# Point mutations in a two-helix minibinder against ribosomal protein uL10

The target is the large ribosomal subunit protein uL10 from Clostridiaceae, possibly a single domain of it.

Target sequence: MSNSIREQKEQVVSEIKELINASKSLVVVNYQGINVEDDTALRKTMRENNVQYKVLKNTMVELAMADRDAEAFKAFLDGPNAFAFGEDEVTAAKLIKTFMTEKKKLEIKGGFVDGHVYGADEIKALADMPSKEELIAKLLGSMQNPISKVVRVLHALSPSTKFTYMVKALADQKAEAGEA

Starting binder: QNHHHHHDDDDDEKLEEQLKLLYMLLIFLRMMKRESDDDDEQRELRSLINDTEEEIEEIKRKMRQ

In silico complex, binder last:
Amino acid sequence: MSNSIREQKEQVVSEIKELINASKSLVVVNYQGINVEDDTALRKTMRENNVQYKVLKNTMVELAMADRDAEAFKAFLDGPNAFAFGEDEVTAAKLIKTFMTEKKKLEIKGGFVDGHVYGADEIKALADMPSKEELIAKLLGSMQNPISKVVRVLHALSPSTKFTYMVKALADQKAEAGEA
Amino acid sequence: QNHHHHHDDDDDEKLEEQLKLLYMLLIFLRMMKRESDDDDEQRELRSLINDTEEEIEEIKRKMRQ
């Protein structure tokens, strides 16, 4: 029994949907200009970090994303793209940004992380994301202005006891860490 | 006040670092909201997310000046 072209495309779309569902992050990269040696090294690094790095047809990825509230993602689906699927939120972005910095190849187009579409600048920031605990410590200890603005916004918008409880938990974590 | 407006590289770097931290905070808040089981907590996280998005736009506007 032979598969029709429609059935083959539907299978590819289904496989991409399964990858998206199994992944916490998807990063879109323009791979134009990469040579064979660099591509081989990149793919090895991706495998070693459990990131699936695949060249996929933009139209198939678009179909796989059609059932999601992710319309902005379509803007990334132009040109020769590869797609990196990570098991966590940051590893794929981190590996790609490191590669871009070292080889001067690849261009981050954007991504889909934990149900949200992010542009290139957000994915670059995500690549440098510390652990959740370290981020909390940086927010509490590093700058008066960002923490002060968050506190003012909290007071102005929603002085809920539960939200106050979250802010207090963050402050208590800083106090236990001994940071000034 | 016909001062020559000179963008100091240190000031731009400080704004870029603030923007980076705000992007990280935004991503963290969205993950917290997705993991939350409490409707009141989710509403409060959505409000903080919105405020963080507004601050991001303010920083971007400052960087364009």

Every structure and every effect below is computed, not measured: the complexes are predicted models, judged at the binding interface.

## Asp38Lys/Leu48Ile

This mutant is predicted to be neutral against the parent (the best design so far, here the starting binder), so the parent stays. Asp38 sits in the loop between the binder's two helices and Leu48 on helix 2. Neither has a lasting contact with the target before the change, and neither Lys38 nor Ile48 gains one. Reversing a charge or reshaping a greasy side chain probably matters little where the target is out of reach.

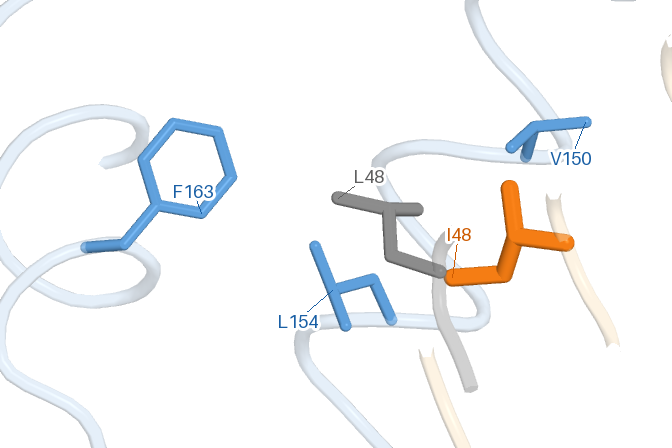
Close-up of Leu48Ile, with the old side chain in gray, the new one in orange and target residues Val150, Leu154 and Phe163 in blue. The close-ups each come from a single predicted structure, whose polar contacts are dashed; the text follows the consensus of the predictions, so the two can differ.

## Phe28Val/Leu45Trp

By the score, this mutant is level with the parent, which is kept. On helix 1, the binder's Phe28 lies against target Lys132 and Leu135; the smaller Val28 loses both and touches Met129 instead. On helix 2, Leu45 has no target contact, while Trp45 reaches Ala156 and Leu157. The binder's Tyr23 also lets go of target Ala125. Contact gained by the large Trp may offset what the small Val gives up, though the pair can't be separated.

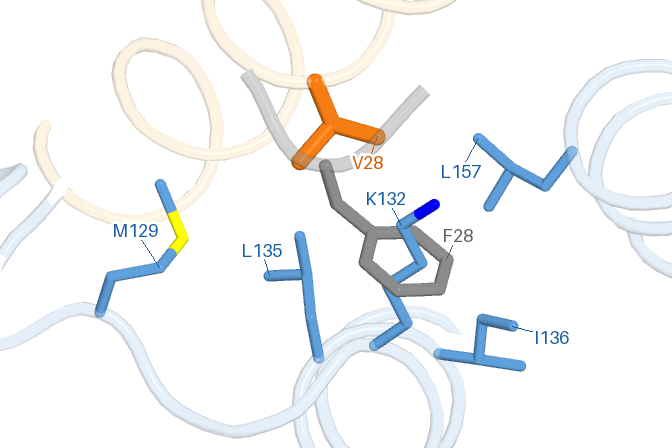
Close-up of Phe28Val, with target residues Met129, Lys132, Leu135, Ile136 and Leu157.

## Tyr23Leu/Glu44Arg

The prediction shows no real difference here, and the parent carries on. Tyr23, on helix 1, rests against target Asp121, Glu122 and Ala125; Leu23 keeps the first two and loses the alanine. Glu44, on helix 2, starts without a target contact, whereas the Arg44 side chain hydrogen-bonds to the backbone of target His155 and Ala156 and also lies against Ala156. Nearby, the binder's Glu41 gains a hydrogen bond to the backbone of Ser158, and Leu22 meets Met143. The new polar contacts bring no predicted gain, perhaps because such groups must first give up water.

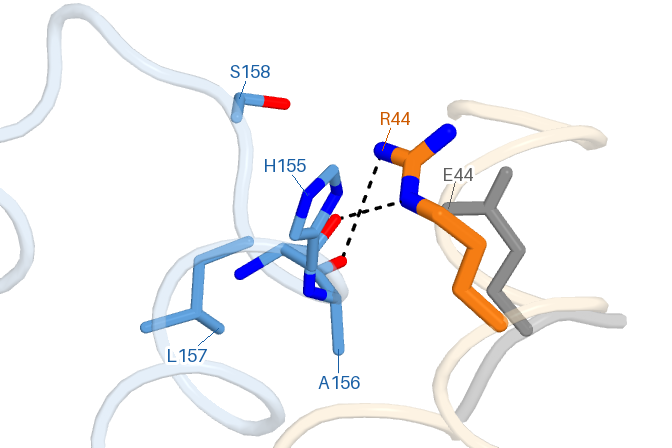
Close-up of Glu44Arg, with the old binder laid onto the new pose and target residues His155, Ala156, Leu157 and Ser158.

## Arg30Met/Glu44Asp

This mutant is inferior by the score, and the parent stays. In the parent, Arg30 on helix 1 lies against target His116 and Tyr118, while Glu44 on helix 2 is free of the target. The mutant's predicted pose is too uncertain to read new contacts from. One plausible reason is that a positively charged Arg suits the aromatic face of His116 and Tyr118 better than neutral Met does, but Glu44Asp came along and its share is unknown.

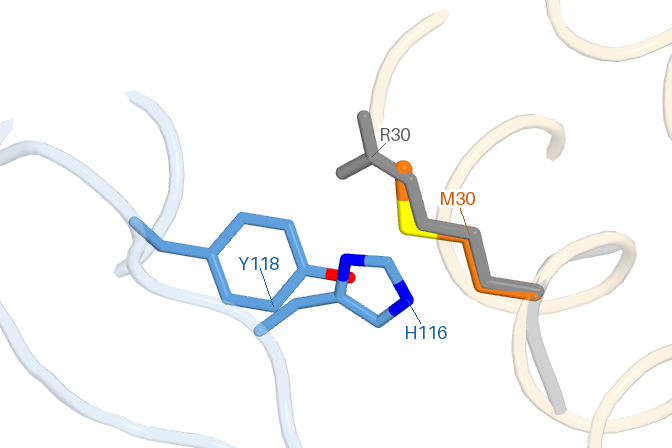
Close-up of Arg30Met, with the mutant laid onto the earlier design's pose and target residues His116 and Tyr118.

## Asp38Tyr/Leu48Val

Predicted to be neutral, this mutant doesn't replace the parent. Tyr38, in the loop, finds no more of the target than Asp38 did. On helix 2, Val48 now meets target Val153, which Leu48 did not, and the binder's Leu22 picks up Met143. These are small hydrophobic contacts, probably too slight to shift the prediction.

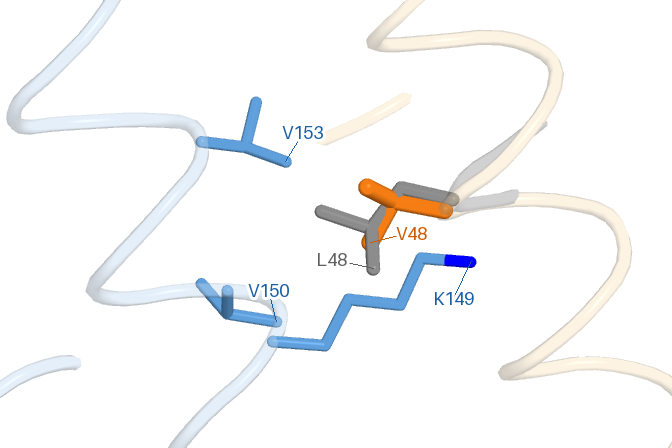
Close-up of Leu48Val, with the old binder laid onto the new pose and target residues Lys149, Val150 and Val153.

## Leu21Trp/Glu44Phe

Two large aromatics go in, and the mutant comes out level in the prediction; the parent is retained. On helix 1, Leu21 touches target Lys138, and Trp21 spreads to Pro130 and Leu135 as well. On helix 2, Phe44 lies against Val153, Leu154 and Leu157, where Glu44 had nothing. The binder shifts on the target, however: Met24 loses Leu135, and Glu55 loses its salt bridge with Lys149. The added hydrophobic contact may simply be paid for by those losses.

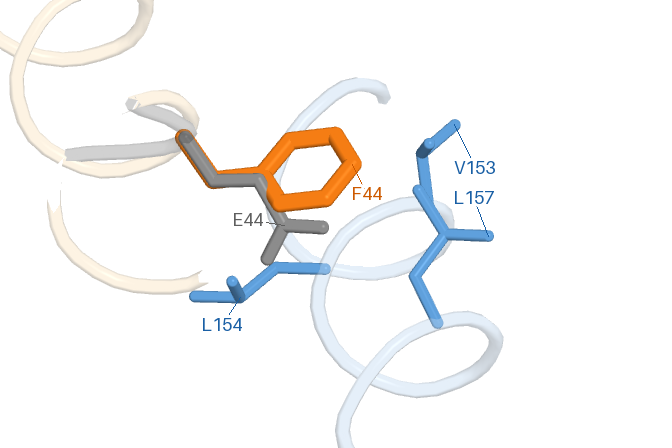
Close-up of Glu44Phe, with the old binder laid onto the new pose and target residues Val153, Leu154 and Leu157.

## Glu35Gln/Glu55Tyr

This one is also predicted to be neutral, leaving the parent in place. Glu35, on helix 1, is away from the target and remains so as Gln. Glu55, on helix 2, forms a salt bridge with target Lys149; Tyr55 can't, and makes only marginal contact with that lysine. Losing an ion pair at no predicted cost suggests that this one contributes little, perhaps because water competes for both charges.

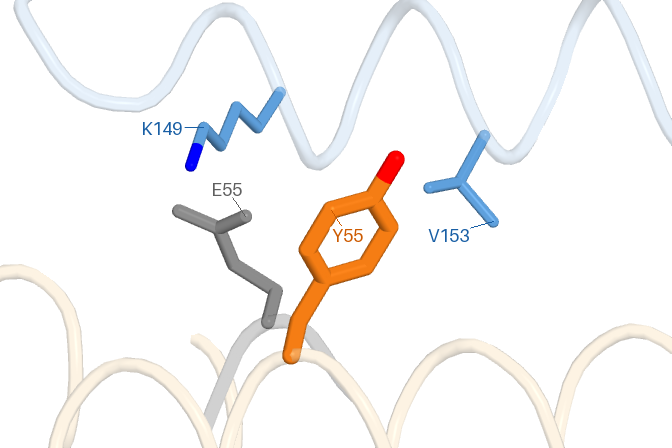
Close-up of Glu55Tyr, with target residues Lys149 and Val153.

## Met24Gln/Leu26Met

This mutant is far superior by the score and becomes the new parent, carrying Gln24 and Met26 forward. Met24, on helix 1, lies against target Ala125, Asp128, Met129, Pro130 and Leu135. Gln24 keeps most of that contact, and its side chain adds hydrogen bonds to the backbone of Ala125 and Asp128. Residue 26, also on helix 1, shows no lasting target contact before or after. The likely reason is that Gln satisfies polar backbone groups that Met can't, although this mutant alone doesn't separate the two mutations.

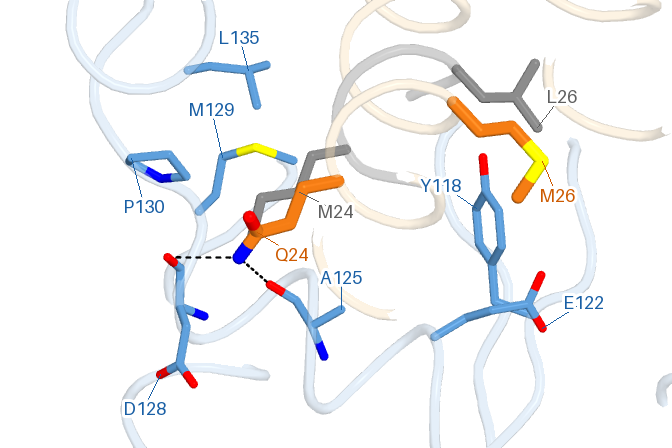
Close-up of Met24Gln and Leu26Met, with target residues Tyr118, Glu122, Ala125, Asp128, Met129, Pro130 and Leu135.

## Phe28Arg/Asp51Glu

The mutant comes out ahead in the prediction, so Arg28 and Glu51 join the parent. On helix 1, Phe28 touches target Lys132 and Leu135. Arg28 holds both, adds Met129, and its side chain hydrogen-bonds to the backbone of Pro130. Residue 51, on helix 2, is clear of the target as either Asp or Glu. Arg's long, flexible chain probably helps it reach more of this surface, even with the like charge of Lys132 nearby.

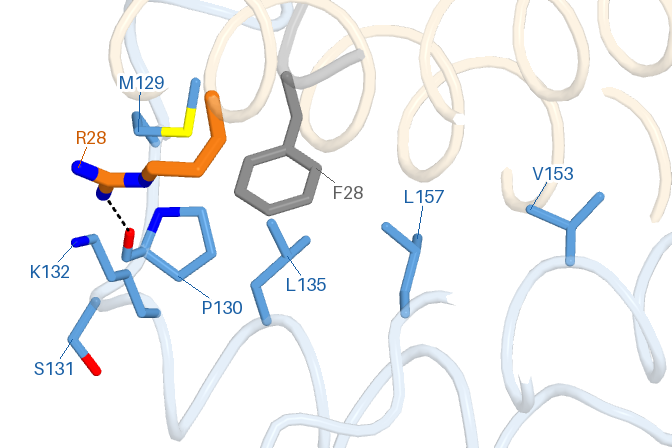
Close-up of Phe28Arg, with target residues Met129, Pro130, Ser131, Lys132, Leu135, Val153 and Leu157.

## Gln24Met/Glu55Met

This mutant is predicted to be strongly deleterious, and the parent stands. Met24 regains hydrophobic contact with target Asp128 and Leu135 but gives up the side-chain hydrogen bonds to the backbone of Ala125 and Asp128. On helix 2, Met55 loses Glu55's contact with Lys149, and the binder's Tyr23 comes away from Ala125. The lost hydrogen bonds are a reasonable suspect, with the change at 55 as a possible contributor.

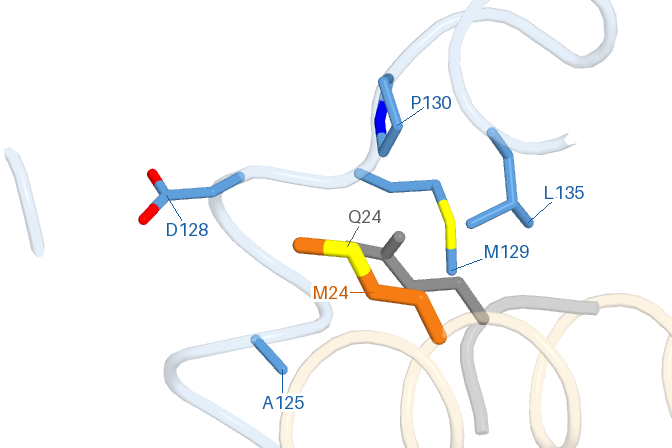
Close-up of Gln24Met, with target residues Ala125, Asp128, Met129, Pro130 and Leu135.

## Leu25Glu/Arg34Lys

By the score, this mutant is far inferior to the parent, which is kept. Leu25, on helix 1, sits against target Leu139; Glu25 makes no lasting contact, and the binder's Leu21 loses Leu139 too. Further along helix 1, Lys34 keeps the salt bridge with target Asp114 but drops Arg34's side-chain hydrogen bond to that residue's backbone. A charged Glu is a poor match for a leucine, which probably accounts for much of the fall, though the two mutations weren't tested apart.

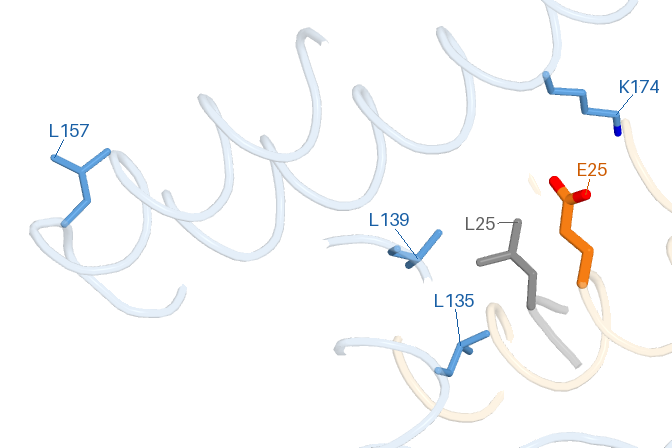
Close-up of Leu25Glu, with target residues Leu135, Leu139, Leu157 and Lys174.

## Gln24Met/Glu51Asp

This mutant falls far behind in the prediction, and the parent is unchanged. Met24 again trades the hydrogen bonds to the backbone of target Ala125 and Asp128 for extra contact with Asp128 and Leu135. On helix 2, Asp51 forms a salt bridge with target Arg152 that Glu51 lacks in the parent. Gln24Met has now come with two different partners and a large predicted loss each time, which makes position 24 the likelier cause.

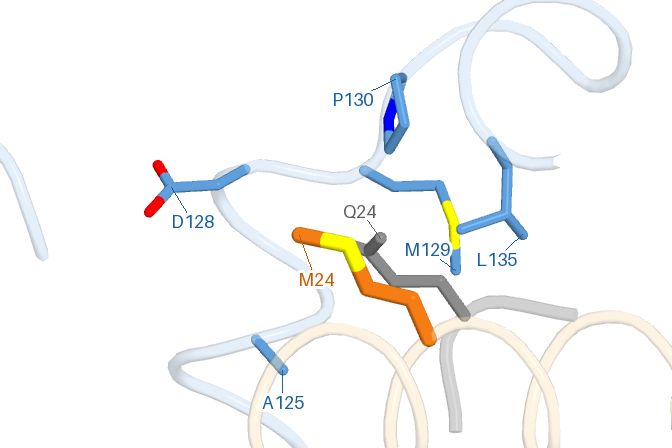
Close-up of Gln24Met, with target residues Ala125, Asp128, Met129, Pro130 and Leu135.

## Leu21Tyr/Leu48Met

The mutant is predicted to be highly deleterious, so the parent remains. Tyr21, on helix 1, keeps Leu21's contacts with target Lys138 and Leu139 and adds Leu135. On helix 2, Leu48 grazes Val153 and Ala156, while Met48 sits more firmly against Arg152 and Val153. The contacts don't explain the drop. Tyr's bulk and its polar hydroxyl may suit this greasy spot poorly, but that is a guess.

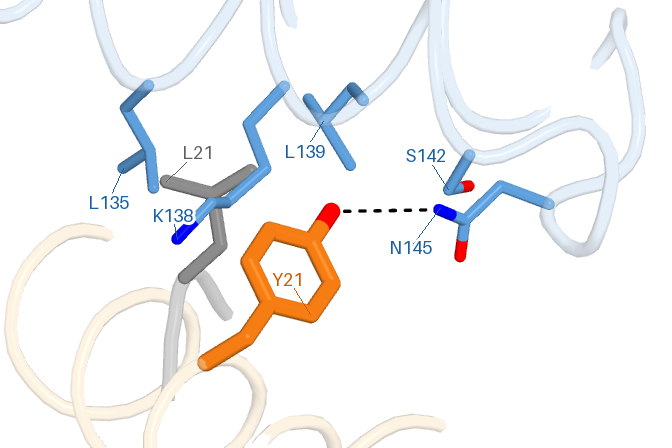
Close-up of Leu21Tyr, with target residues Leu135, Lys138, Leu139, Ser142 and Asn145.

## Arg28Glu/Glu51Val

This mutant is inferior by the score, and the parent holds its place. Glu28 forms a salt bridge with target Lys132 but loses Met129, Leu135 and the hydrogen bond to the backbone of Pro130. On helix 2, Val51 gains contact with Val150. The pose also shifts, and the binder's Leu21 leaves Leu139. Glu is shorter than Arg, so one favorable charge pair probably doesn't make up for the narrower contact.

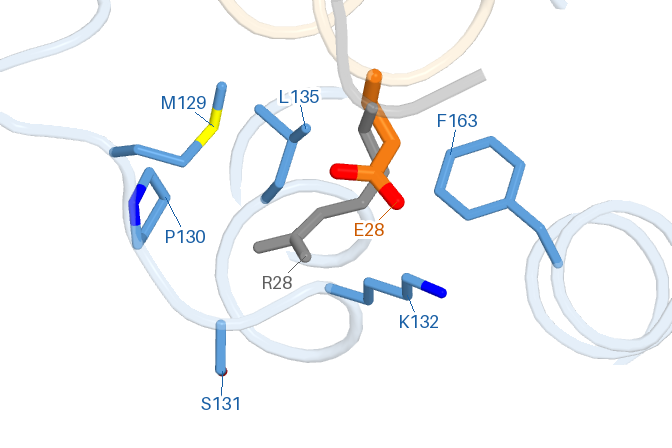
Close-up of Arg28Glu, with target residues Met129, Pro130, Ser131, Lys132, Leu135 and Phe163.

## Arg28Met/Arg34Leu

This mutant is predicted to be beneficial and becomes the new parent, now with Met28 and Leu34. Met28 gives up Arg28's hydrogen bond to the backbone of Pro130, keeps target Met129, Lys132 and Leu135, and adds Leu157. Leu34 still touches Asp114 but loses both the salt bridge and the hydrogen bond there. Met is long, flexible and uncharged, which probably suits a surface that mixes hydrophobic residues with a lysine. How the gain divides between the two positions is unknown.

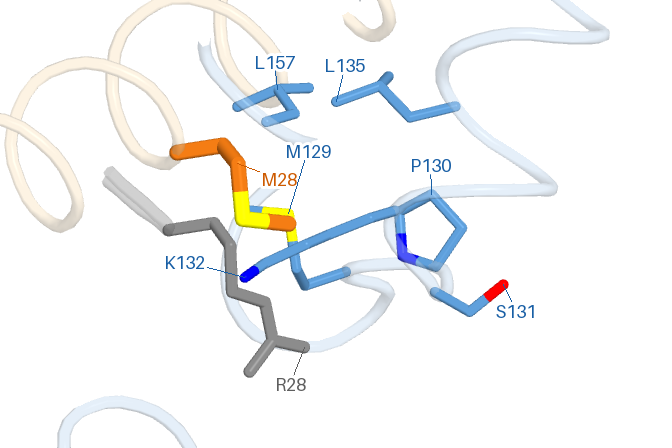
Close-up of Arg28Met, with target residues Met129, Pro130, Ser131, Lys132, Leu135 and Leu157.

## Gln24Leu/Glu44Trp

Far behind the parent in the prediction, this mutant is dropped. Leu24 touches target Ala125, Met129, Pro130 and Leu135 but can't make Gln24's hydrogen bonds to the backbone of Ala125 and Asp128. On helix 2, Glu44 has a salt bridge with Arg152 in this parent; Trp44 swaps it for Val153 and Leu157. The binder shifts, and its Lys20 loses Asp128. Losing polar partners at both positions may outweigh the added hydrophobic contact.

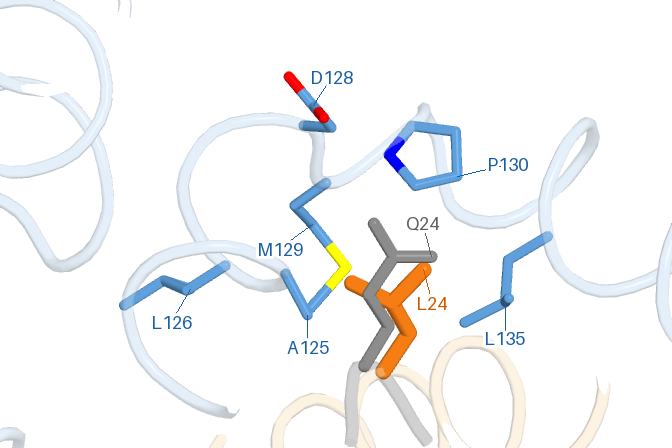
Close-up of Gln24Leu, with target residues Ala125, Leu126, Asp128, Met129, Pro130 and Leu135.

## Gln24Asn/Ile27Leu

Even this conservative pair is predicted to be severely deleterious, and the parent is kept. Asn24 still lies against target Ala125, Met129 and Pro130, but the hydrogen bonds to the backbone of Ala125 and Asp128 are gone. Leu27, on helix 1, keeps all of Ile27's contacts: Tyr118, Leu126 and Met129. Asn carries the same amide as Gln on a shorter chain, so it probably falls short.

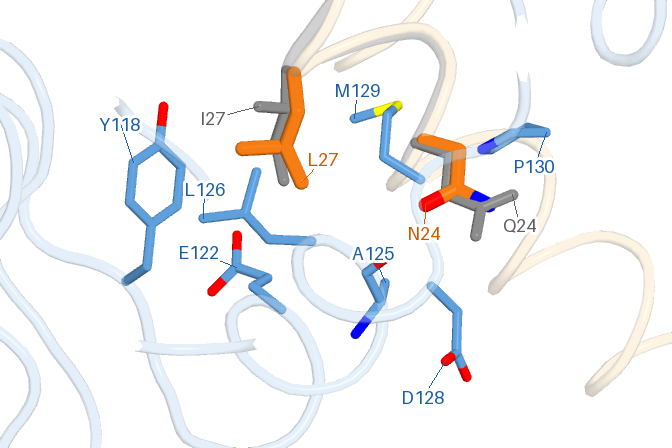
Close-up of Gln24Asn and Ile27Leu, with target residues Tyr118, Glu122, Ala125, Leu126, Asp128, Met129 and Pro130.

## Gln24Arg/Ile27Val

This mutant is far inferior by the score, and the parent stays as it was. Its predicted pose is too uncertain to say what Arg24 or Val27 touches. What is at stake is clear from the parent: Gln24's hydrogen bonds to the target backbone, and Ile27's contacts with Tyr118, Leu126 and Met129. Arg is longer than Gln and charged, so it may not fit the same place, but the smaller Val27 could also contribute.

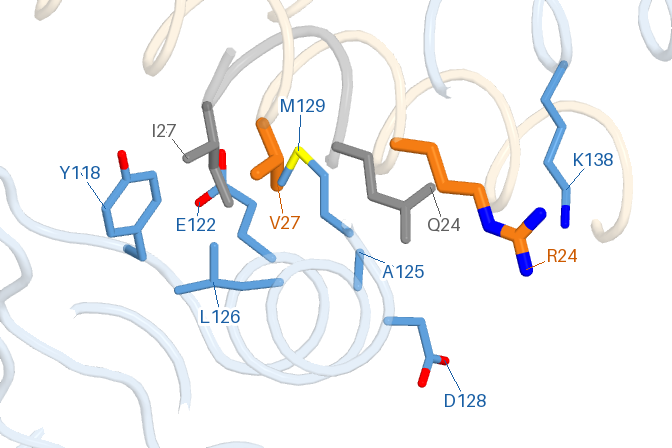
Close-up of Gln24Arg and Ile27Val, with target residues Tyr118, Glu122, Ala125, Leu126, Asp128, Met129 and Lys138.

## The best design

The overall best is the parent from Arg28Met/Arg34Leu. Relative to the start it carries Met24Gln, Leu26Met, Phe28Met, Arg34Leu and Asp51Glu, and it is far superior by the score.

Final binder: QNHHHHHDDDDDEKLEEQLKLLYQLMIMLRMMKLESDDDDEQRELRSLINETEEEIEEIKRKMRQ

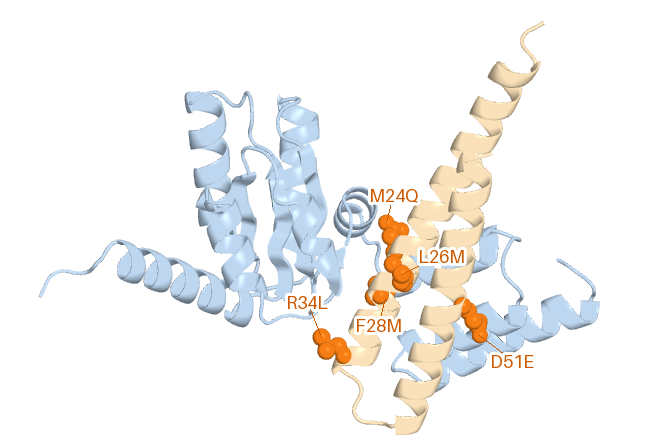
The whole final complex, with the target in pale blue, the binder in pale orange and the side chains that differ from the start as orange spheres.

## What this target wants from a binder

Helix 1 carries most of the predicted interface, and position 24 gives the clearest lesson. The predictions favor Gln there, hydrogen-bonded to the backbone of target Ala125 and Asp128. Met, Leu, Asn and Arg all fall far behind, although each came with a second mutation.

At position 28, beside target Met129, Lys132 and Leu135, they favor a long, flexible side chain. Arg and then Met appear in mutants that come out ahead, Val in a neutral one and Glu in an inferior one, despite its salt bridge.

Position 25 faces leucines and looks best kept hydrophobic; avoid an acid there. Leu is the safe choice at 21, since Trp was neutral in the starting binder and Tyr came with a large predicted loss in a later parent. Arg30 is worth keeping against His116 and Tyr118, with the doubt that its only replacement was paired. Ile27 touches Tyr118, Leu126 and Met129, but its own importance is untested.

Helix 2 adds a charged edge: Glu44 and Glu51 pair with target Arg152, and Glu55 with Lys149. Acids suit those positive residues, yet the predictions don't reward every ion pair. Glu55Tyr was neutral in its pair, and Arg34Leu belongs to the best design despite giving up a salt bridge with Asp114. Overall, they favor matching the target's backbone at position 24 and keeping the hydrophobic contacts around it before adding charge or aromatic bulk.